The target is a cellulose binding domain-containing protein from Myxococcota.

Target sequence: MRAAPRARRRPLLALLGAALVFACRGEGEVLELAGGEPGDGRCGLVVVDASEGLAVARVLTSDWVSGSCYELTLTNTGAARAAWWVQLATDAVTVDRWNHAATDLGGGLFEWRGIVASNNVELEPQGTAVVGTCLEC

Starting minibinder sequence: NLAEMLRELIARRLREIEEREERREEQRQRRREMAPLLAKGGRTPESREAIRENRRMQLQGALDMMMIKAHVVIIAIFLVIIEYLD

Predicted starting complex, target first:
């Protein structure tokens, strides 16, 4: 009797281990904040945080003696349609922006969100958006 | 007994959720304090270290969430198995 219950529990523990692996894959996927090389433009722009499930790729698109332009490619890696936000740090002055709204949080910290005009307030699973800014410093 | 164990496990999960929310608030405050250094965009050794610290904090937050989710799933599975065997 004791041996039979213990033998039955070994396969259950193996199934629990498999369920844990699958659950961690499906729910515990690690969000990796993808920012470009810090300081690669004359005016710096650093991605410092983002909403859960958002992969962020920052690309320097223009750079000159007094300014820099960047684009962020945003991907919803989560399983559900979701609104996104990104927090960024810069000591430069924003002179242009596209496809997002920015809120000044103080101390050089800004929060970007999607806008209705760009149809990017929410992203579908694996959906992407491209947003950008130009800075002067 | 079993009901008391279930209530205790639930209470632990609620406390972990509250602790996670406190850690999130501390991380937000630290980002606000680091923002002037982060804003320099890696141009000084100090700002590069601040950027690395910010990335470490983000990774720790993601790992903490993954651990909470794993604990919830494991406990739920154990509770179902225990009740099935009873």
């Amino acid at each position: 009797m004791r041996a039979a219950p213990r033998a039955r529990r070994r396969p259950l523990l193996a199934l629990l281990g498999a369920a844990l692996v699958f659950a961690c894959r499906g729910e515990g996927e690690v969000l990796e904040l993808a920012g470009g090389e810090p300081g690669d433009g004359r005016c710096g722009l650093v991605v410092v945080d983002a909403s859960e499930g958002l992969a962020v790729a920052r690309v320097l698109t223009s750079d000159w003696v007094s300014g820099s332009c960047y684009e962020l490619t945003l991907t919803n890696t989560g399983a559900a349609r979701a609104a996104w936000w990104v927090q960024l740090a810069t000591d430069a002055v924003t002179v242009d922006r596209w496809n997002h709204a920015a809120t000044d949080l103080g101390g050089g910290l800004f929060e970007w969100r999607g806008i209705v005009a760009s149809n990017n307030v929410e992203l579908e699973p694996q959906g992407t958006a491209v947003v950008g800014t130009c800075l002067e410093c | 007994n079993l009901a008391e164990m279930l209530r205790e496990l639930i209470a632990r999960r609620l406390r972990e959720i509250e602790e996670r929310e406190e850690r999130r608030e501390e991380q937000r405050q630290r980002r606000r304090e680091m923002a002037p250094l982060l804003a320099k965009g890696g141009r000084t050794p100090e700002s590069r270290e601040a950027i690395r610290e910010n990335r470490r904090m983000q990774l720790q937050g993601a790992l903490d969430m993954m651990m909470i989710k794993a604990h919830v799933v494991i406990i739920a599975i154990f509770l179902v198995i225990i009740e099935y065997l009873d």

The structures are computed, not measured, and each effect on binding is a prediction drawn from how the modelled interface was rated.

## Mutant 1: A39R

Binder Ala39, in the first helix, rests against target Ala89, Thr90 and Asp91 and shares a backbone hydrogen bond with Asp91. What happens with A39R?

The mutant ranks worse and cannot be placed reliably on the target. Arginine could in principle pair with Asp91, but it is probably too long for a spot where the backbones meet. The starting design remains the running best.

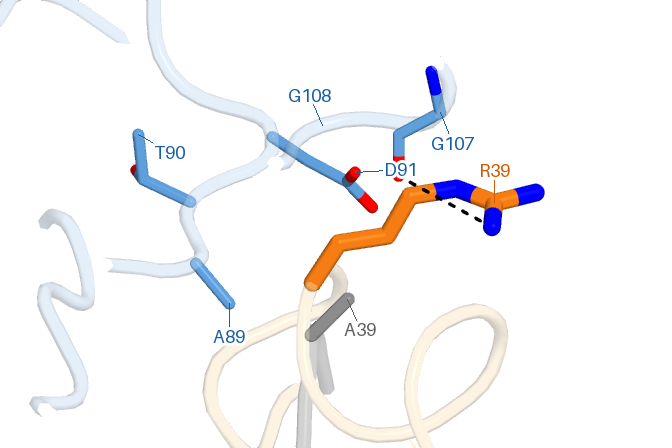
A39R near target Ala89, Thr90, Asp91, Gly107 and Gly108, with the old side chain gray, the new one orange and the target's residues blue. The close-ups each come from a single predicted structure, whose polar contacts are dashed; only those that persist from model to model count as bonds in the text.

## Mutant 2: Q27R

Gln27, in the binder's first helix, has no lasting contact with the target. How does Q27R compare?

Predicted affinity is essentially unchanged. The arginine only grazes target Glu29, apparently too little for the opposite charges to matter, and is not kept.

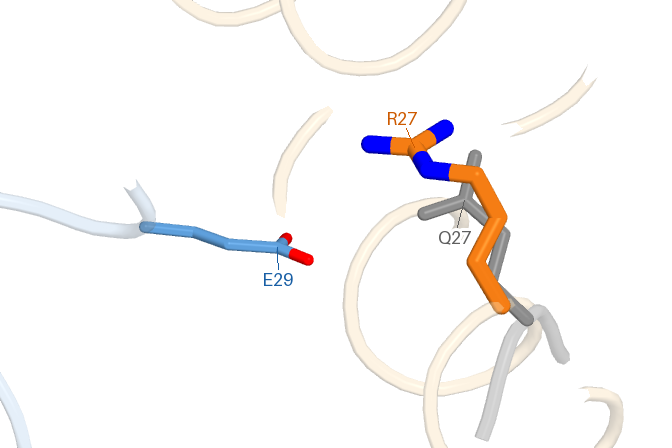
Q27R near target Glu29, with the old binder laid onto the new pose.

## Mutant 3: N54Y

Asn54, in the binder's second helix, lies against the target strand at Val48 and hydrogen-bonds to its backbone. What does N54Y do?

It ranks about the same. The binder shifts, and the tyrosine settles on target Pro38, Val46 and Val47, bonding to the Val47 backbone. Binder Arg32 gains a salt bridge with target Asp49, while binder Gln58 trades its bond to Val48 for one to Glu32. Gains and losses seem to cancel, and Asn54 stays.

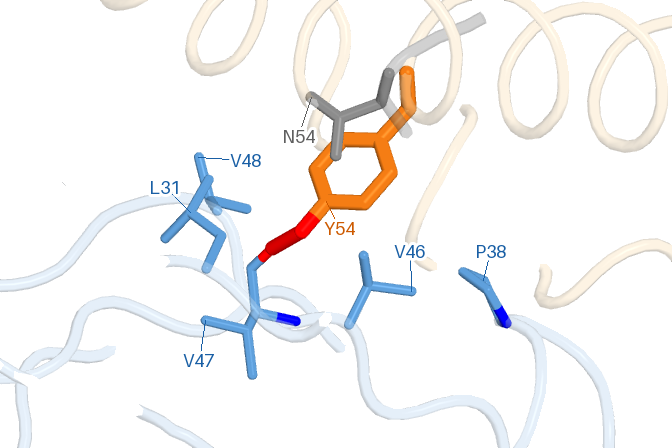
N54Y with target Leu31, Pro38, Val46, Val47 and Val48, the old binder overlaid on the new pose.

## Mutant 4: R31E

Binder Arg31, in the first helix, lies against target Asp49 and forms a salt bridge with it. What follows when R31E reverses the charge?

The calculation has no clear preference. The binder moves, bringing Glu31 against target Trp64 and Val65 with a hydrogen bond to the Val65 backbone, while binder Ala39 leaves its site. The tie probably reflects a different fit, so it says little about the original salt bridge. The mutation is dropped.

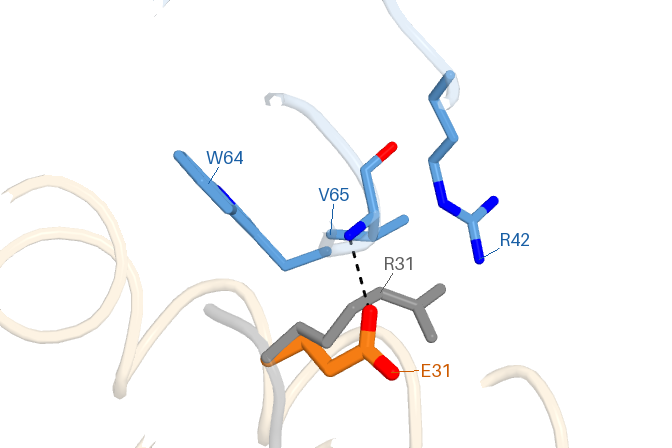
R31E with target Arg42, Trp64 and Val65, the old binder overlaid on the new pose.

## Mutant 5: R13L

Arg13, early in the binder's first helix, makes no consistent target contact. What is the effect of R13L?

Predicted affinity increases, and this mutant becomes the running best. Leucine makes no steady contact either, so the interface does not explain the gain. An effect on the binder's own fold is possible.

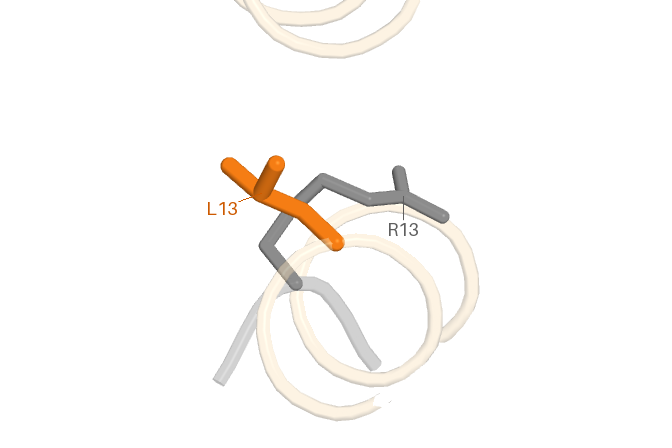
R13L, with the old binder laid onto the new pose and no target residue near enough to draw.

## Mutant 6: P36L

Pro36, in the binder's first helix, lightly brushes the target loop at Gly107. How does P36L fare?

It is strongly disfavored by the calculation, which finds no dependable binding arrangement. Proline's compact ring may fit this loop or shape the helix in a way leucine cannot. Pro36 is retained.

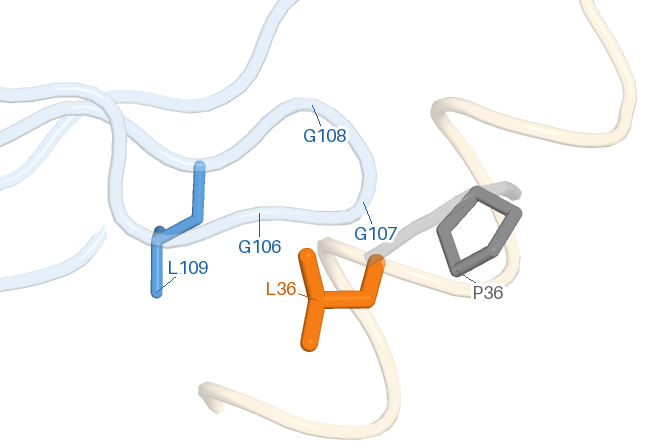
P36L beside target Gly106, Gly107, Gly108 and Leu109.

## Mutant 7: L79I

Binder Leu79, late in the second helix, just reaches Leu12 and Leu15 on the target's helix. What comes of L79I?

The ranking hardly moves. Isoleucine sits against target Leu15, and the two similar hydrophobic side chains appear to serve equally well. The running best keeps leucine.

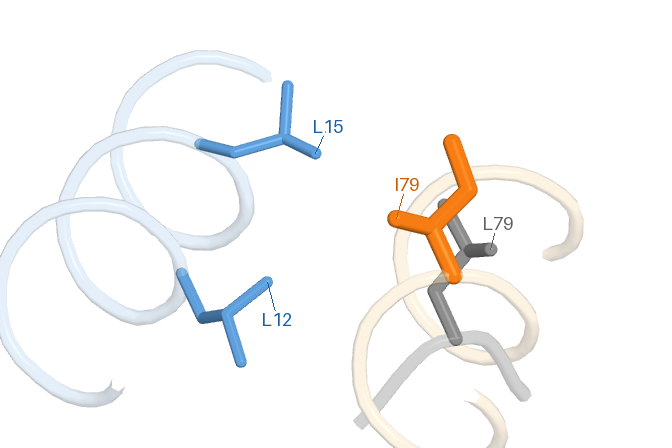
L79I beside target Leu12 and Leu15.

## Mutant 8: F78M

Neighboring binder Phe78 has no stable contact with the target. Where does F78M rank?

It ranks better and is carried forward. Methionine also stays off the target, but binder Glu83 now lies against target Arg8. The slimmer, more flexible side chain may help this end of the helix settle, though any such link is indirect.

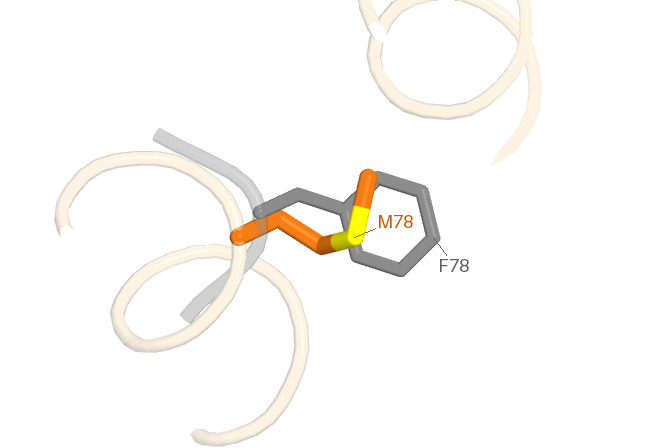
F78M, with no target residue close enough to be shown.

## Mutant 9: A3K

Ala3, near the binder's amino terminus, has no regular partner on the target. What does the calculation make of A3K?

It favors the mutant, which becomes the running best. Lys3 finds no partner, but contacts change elsewhere. Binder Arg28 gains a salt bridge with target Asp49, and binder Pro36 and Leu38 settle on target Gly107 and Val46. Meanwhile, binder Arg20 loses its salt bridge with target Glu52, and binder Arg31 stops packing against target Val48 and Asp49. How the distant lysine produces this is unclear.

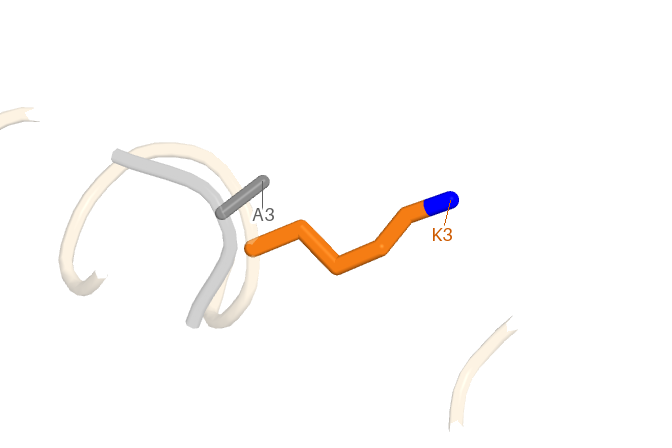
A3K, with the old binder laid onto the new pose and no target residue within drawing range.

## Mutant 10: K40W/R48E/E83D

Binder Lys40, in the first helix, skims target Asp91. In the second helix, Arg48 skims target Glu37, and Glu83 rests on target Arg8 and Leu12. What happens with K40W/R48E/E83D?

Predicted affinity falls sharply, and no trustworthy pose emerges. Tryptophan adds bulk, Glu48 could repel target Glu37, and aspartate may be too short to reach the target helix. Any of these could be responsible, and none is kept.

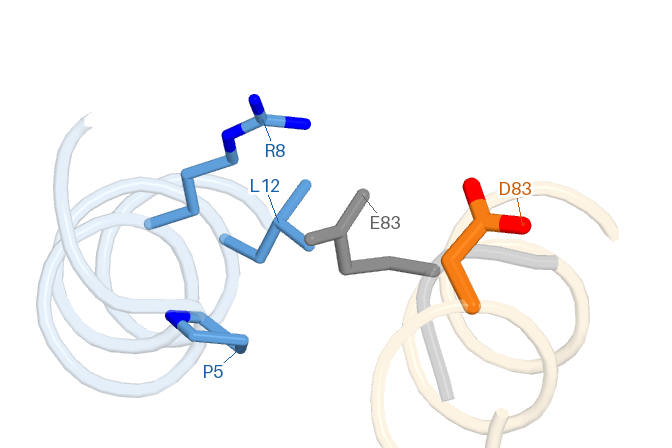
E83D with target Pro5, Arg8 and Leu12, the mutant laid onto the earlier design's pose.

## Mutant 11: A62K

Ala62, in the binder's second helix, makes glancing contact with the target loop at Glu29. How does A62K compare?

It ranks far worse and is discarded. The lysine does lie against target Val30 and form a salt bridge with Glu32, and some packing is gained elsewhere. However, binder Asn54 and Gln58 lose their hydrogen bonds to the backbone of target Val47, and binder Val72 leaves target Ala19. The new charge pair seems a poor trade for the disturbed fit.

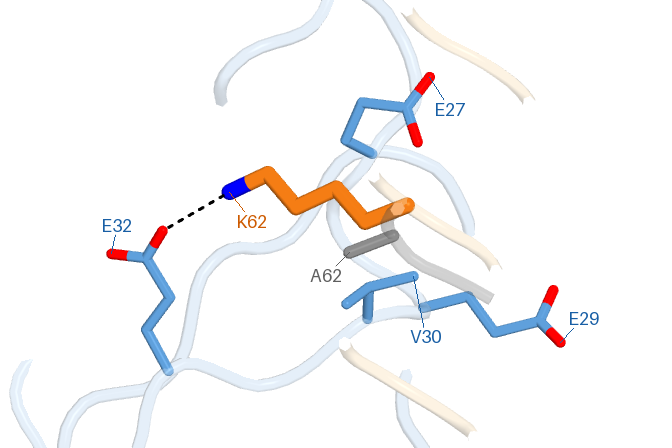
A62K among target Glu27, Glu29, Val30 and Glu32.

## Mutant 12: Q58E/K69L/V73L

Along the binder's second helix, Gln58 hydrogen-bonds to the backbone of target Val47 and Val48. Lys69 lies on target Phe22 and Ala23 and bonds to the backbone of Arg25 and Gly26, while Val73 meets target Leu20. What does Q58E/K69L/V73L do?

The calculation heavily disfavors it and cannot position the binder with confidence. Glutamate and leucine lack the side-chain hydrogen-bond donors of Gln58 and Lys69, and Leu73 may crowd its site. These possibilities cannot be separated, and the running best stands.

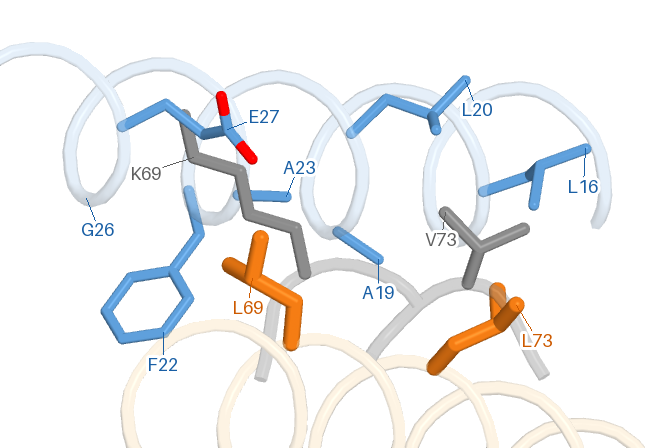
K69L and V73L with target Leu16, Ala19, Leu20, Phe22, Ala23, Gly26 and Glu27.

## Mutant 13: A39Y

Binder Ala39 still sits against target Ala89, Thr90 and Asp91, with its backbone bond to Asp91. What is the effect of A39Y?

Predicted affinity decreases steeply, with no credible pose, so alanine stays. Both a charged and an aromatic replacement lose here, which points to size as the likely problem.

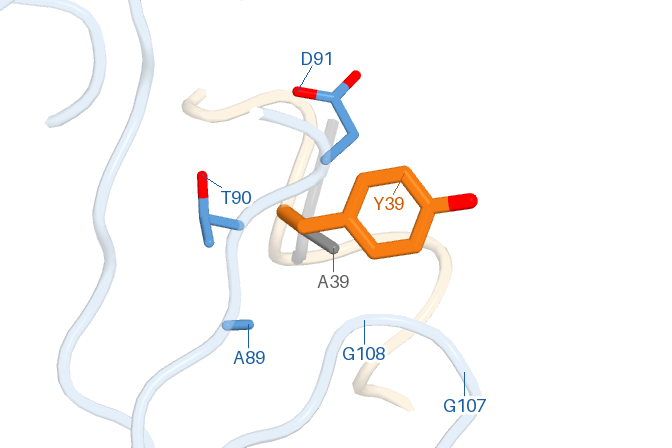
A39Y near target Ala89, Thr90, Asp91, Gly107 and Gly108.

## Mutant 14: P36K/R43E/R48Q

Binder Pro36 now rests on target Gly107. Arg43, in the loop between the binder's helices, forms a salt bridge with target Asp91, and binder Arg48 grazes target Glu37. How does P36K/R43E/R48Q fare?

It ranks much worse, lacks a reliable pose and is set aside. Glu43 would put like charges where the salt bridge was. Yet replacing Pro36 alone, with leucine, is also very costly, so the charge reversal cannot be singled out.

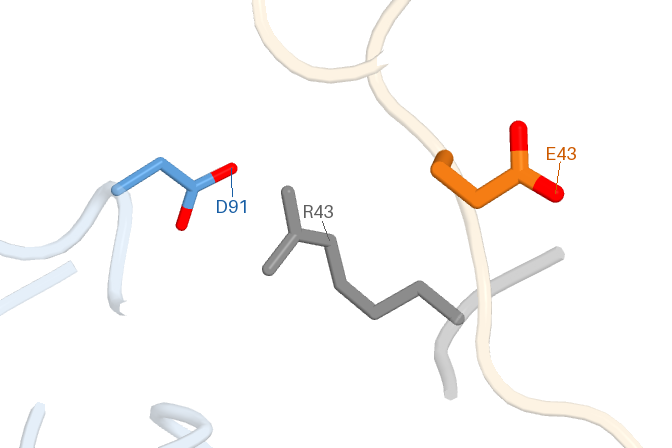
R43E and target Asp91, with the mutant laid onto the earlier design's pose.

## Mutant 15: R32E

Arg32, in the binder's first helix, forms a salt bridge with target Asp49 and lies against target Leu109. What comes of R32E?

The drop in predicted affinity is large. Glu32 holds no steady contact and the binder shifts. Despite some new contacts, binder Arg28 loses its salt bridge with Asp49, binder Arg31 its bond to the target Val48 backbone, and binder Ala35 its hold on Leu109. Repulsion from Asp49 plausibly unsettles the whole stretch. Arginine is kept.

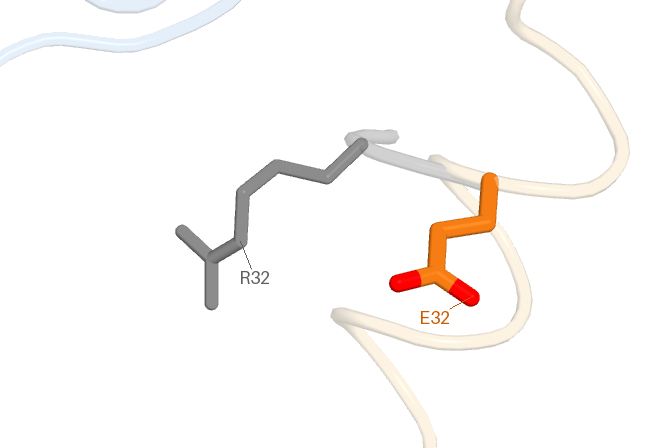
R32E, with the old binder laid onto the new pose and no target residue near enough to draw.

## Mutant 16: G41V

Gly41, in the binder's connecting loop, lightly touches target Gly39, Gly44 and Val46. Where does G41V rank?

It ranks far below the running best, with no convincing placement, and is not adopted. Glycine allows close approach and backbone angles that branched valine resists, and the loop may need either.

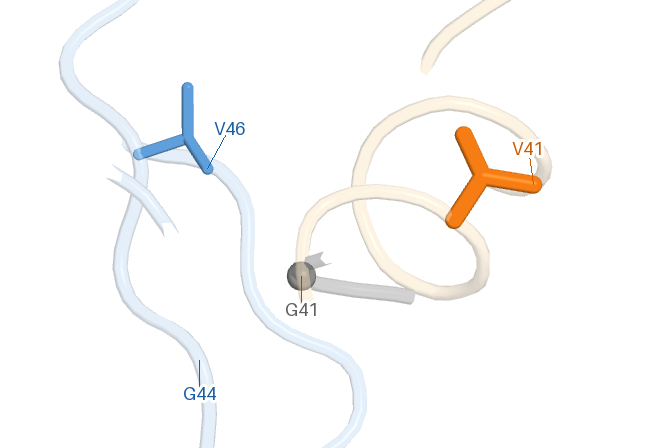
G41V with target Gly44 and Val46, the mutant laid onto the earlier design's pose.

## Mutant 17: E21M/L63E/K69R

Binder Glu21, in the first helix, and Leu63, in the second, have no steady target contacts. Binder Lys69 lies on target Phe22 and Ala23 and bonds to the backbone of Arg25 and Gly26. What happens with E21M/L63E/K69R?

Predicted affinity increases, and all three mutations are kept. Met21 and Glu63 remain off the target. Arg69 rests on Ala23 and Gly26, keeps the Gly26 backbone bond and adds a salt bridge with target Glu52. Arginine's reach and broad charged tip offer a plausible explanation, but K69R is not tested alone.

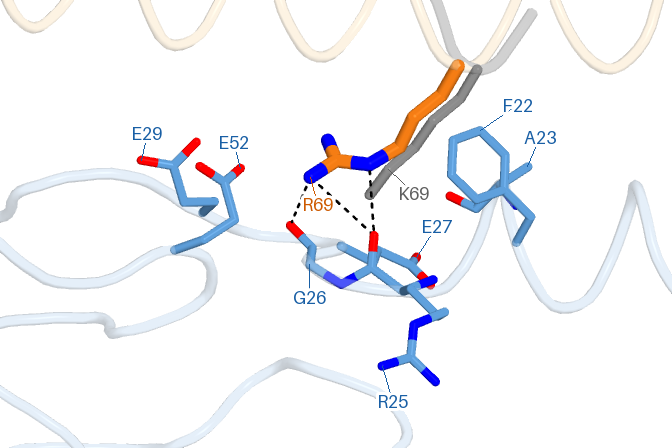
K69R with target Phe22, Ala23, Arg25, Gly26, Glu27, Glu29 and Glu52.

## What this target wants

The overall best design carries A3K/R13L/E21M/L63E/K69R/F78M. It ranks far better than the start, and its interface is predicted with confidence.

Final sequence: NLKEMLRELIARLLREIEERMERREEQRQRRREMAPLLAKGGRTPESREAIRENRRMQLQGAEDMMMIRAHVVIIAIMLVIIEYLD

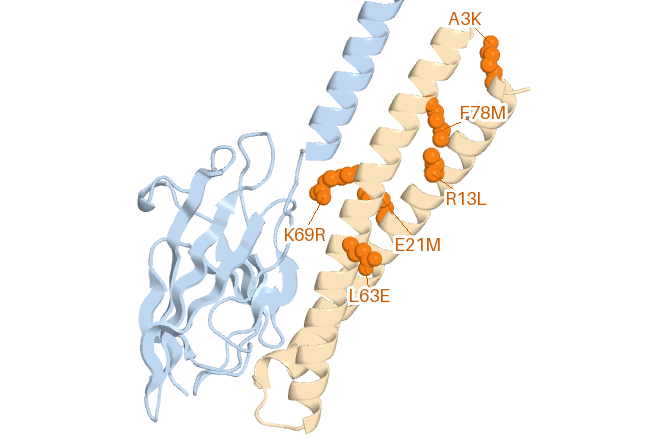
The final complex, with the target pale blue, the binder pale orange and side chains that differ from the start as orange spheres.

Of these mutations, only K69R touches the target steadily. The others offer no clear rule for interface chemistry.

The predictions favor positive side chains facing the target's acidic residues. Binder Arg28, Arg31 and Arg32 gather around target Asp49, binder Arg24 pairs with target Glu29 and Glu52, and binder Arg69 also reaches Glu52. Reversing the charge is very costly at position 32, and is tolerated at 31 with a shifted pose.

Around the end of the binder's first helix, they favor compact residues: Pro36 against target Gly107, Ala39 against target Ala89 to Asp91, and Gly41 in the loop. Nearby, binder Ala35 covers target Leu109, and binder Leu38 and Ile51 cover target Val46.

On the second helix, the favored design offers the amides of Asn54 and Gln58 to the target backbone at Val47 and Val48, though tyrosine ranks similarly at 54. Farther along, hydrophobic binder Val72, Val73, Leu79 and Val80 meet target Phe22, Leu20, Leu15 and Leu12, with isoleucine an even swap at 79. Binder Glu83 and Tyr84 complete this patch against target Leu12 and Arg9.

The predictions argue against larger side chains at binder positions 36, 39 and 41, an acidic residue at 32, and a lysine at 62, whose new salt bridge comes with lost hydrogen bonds to the target's strand.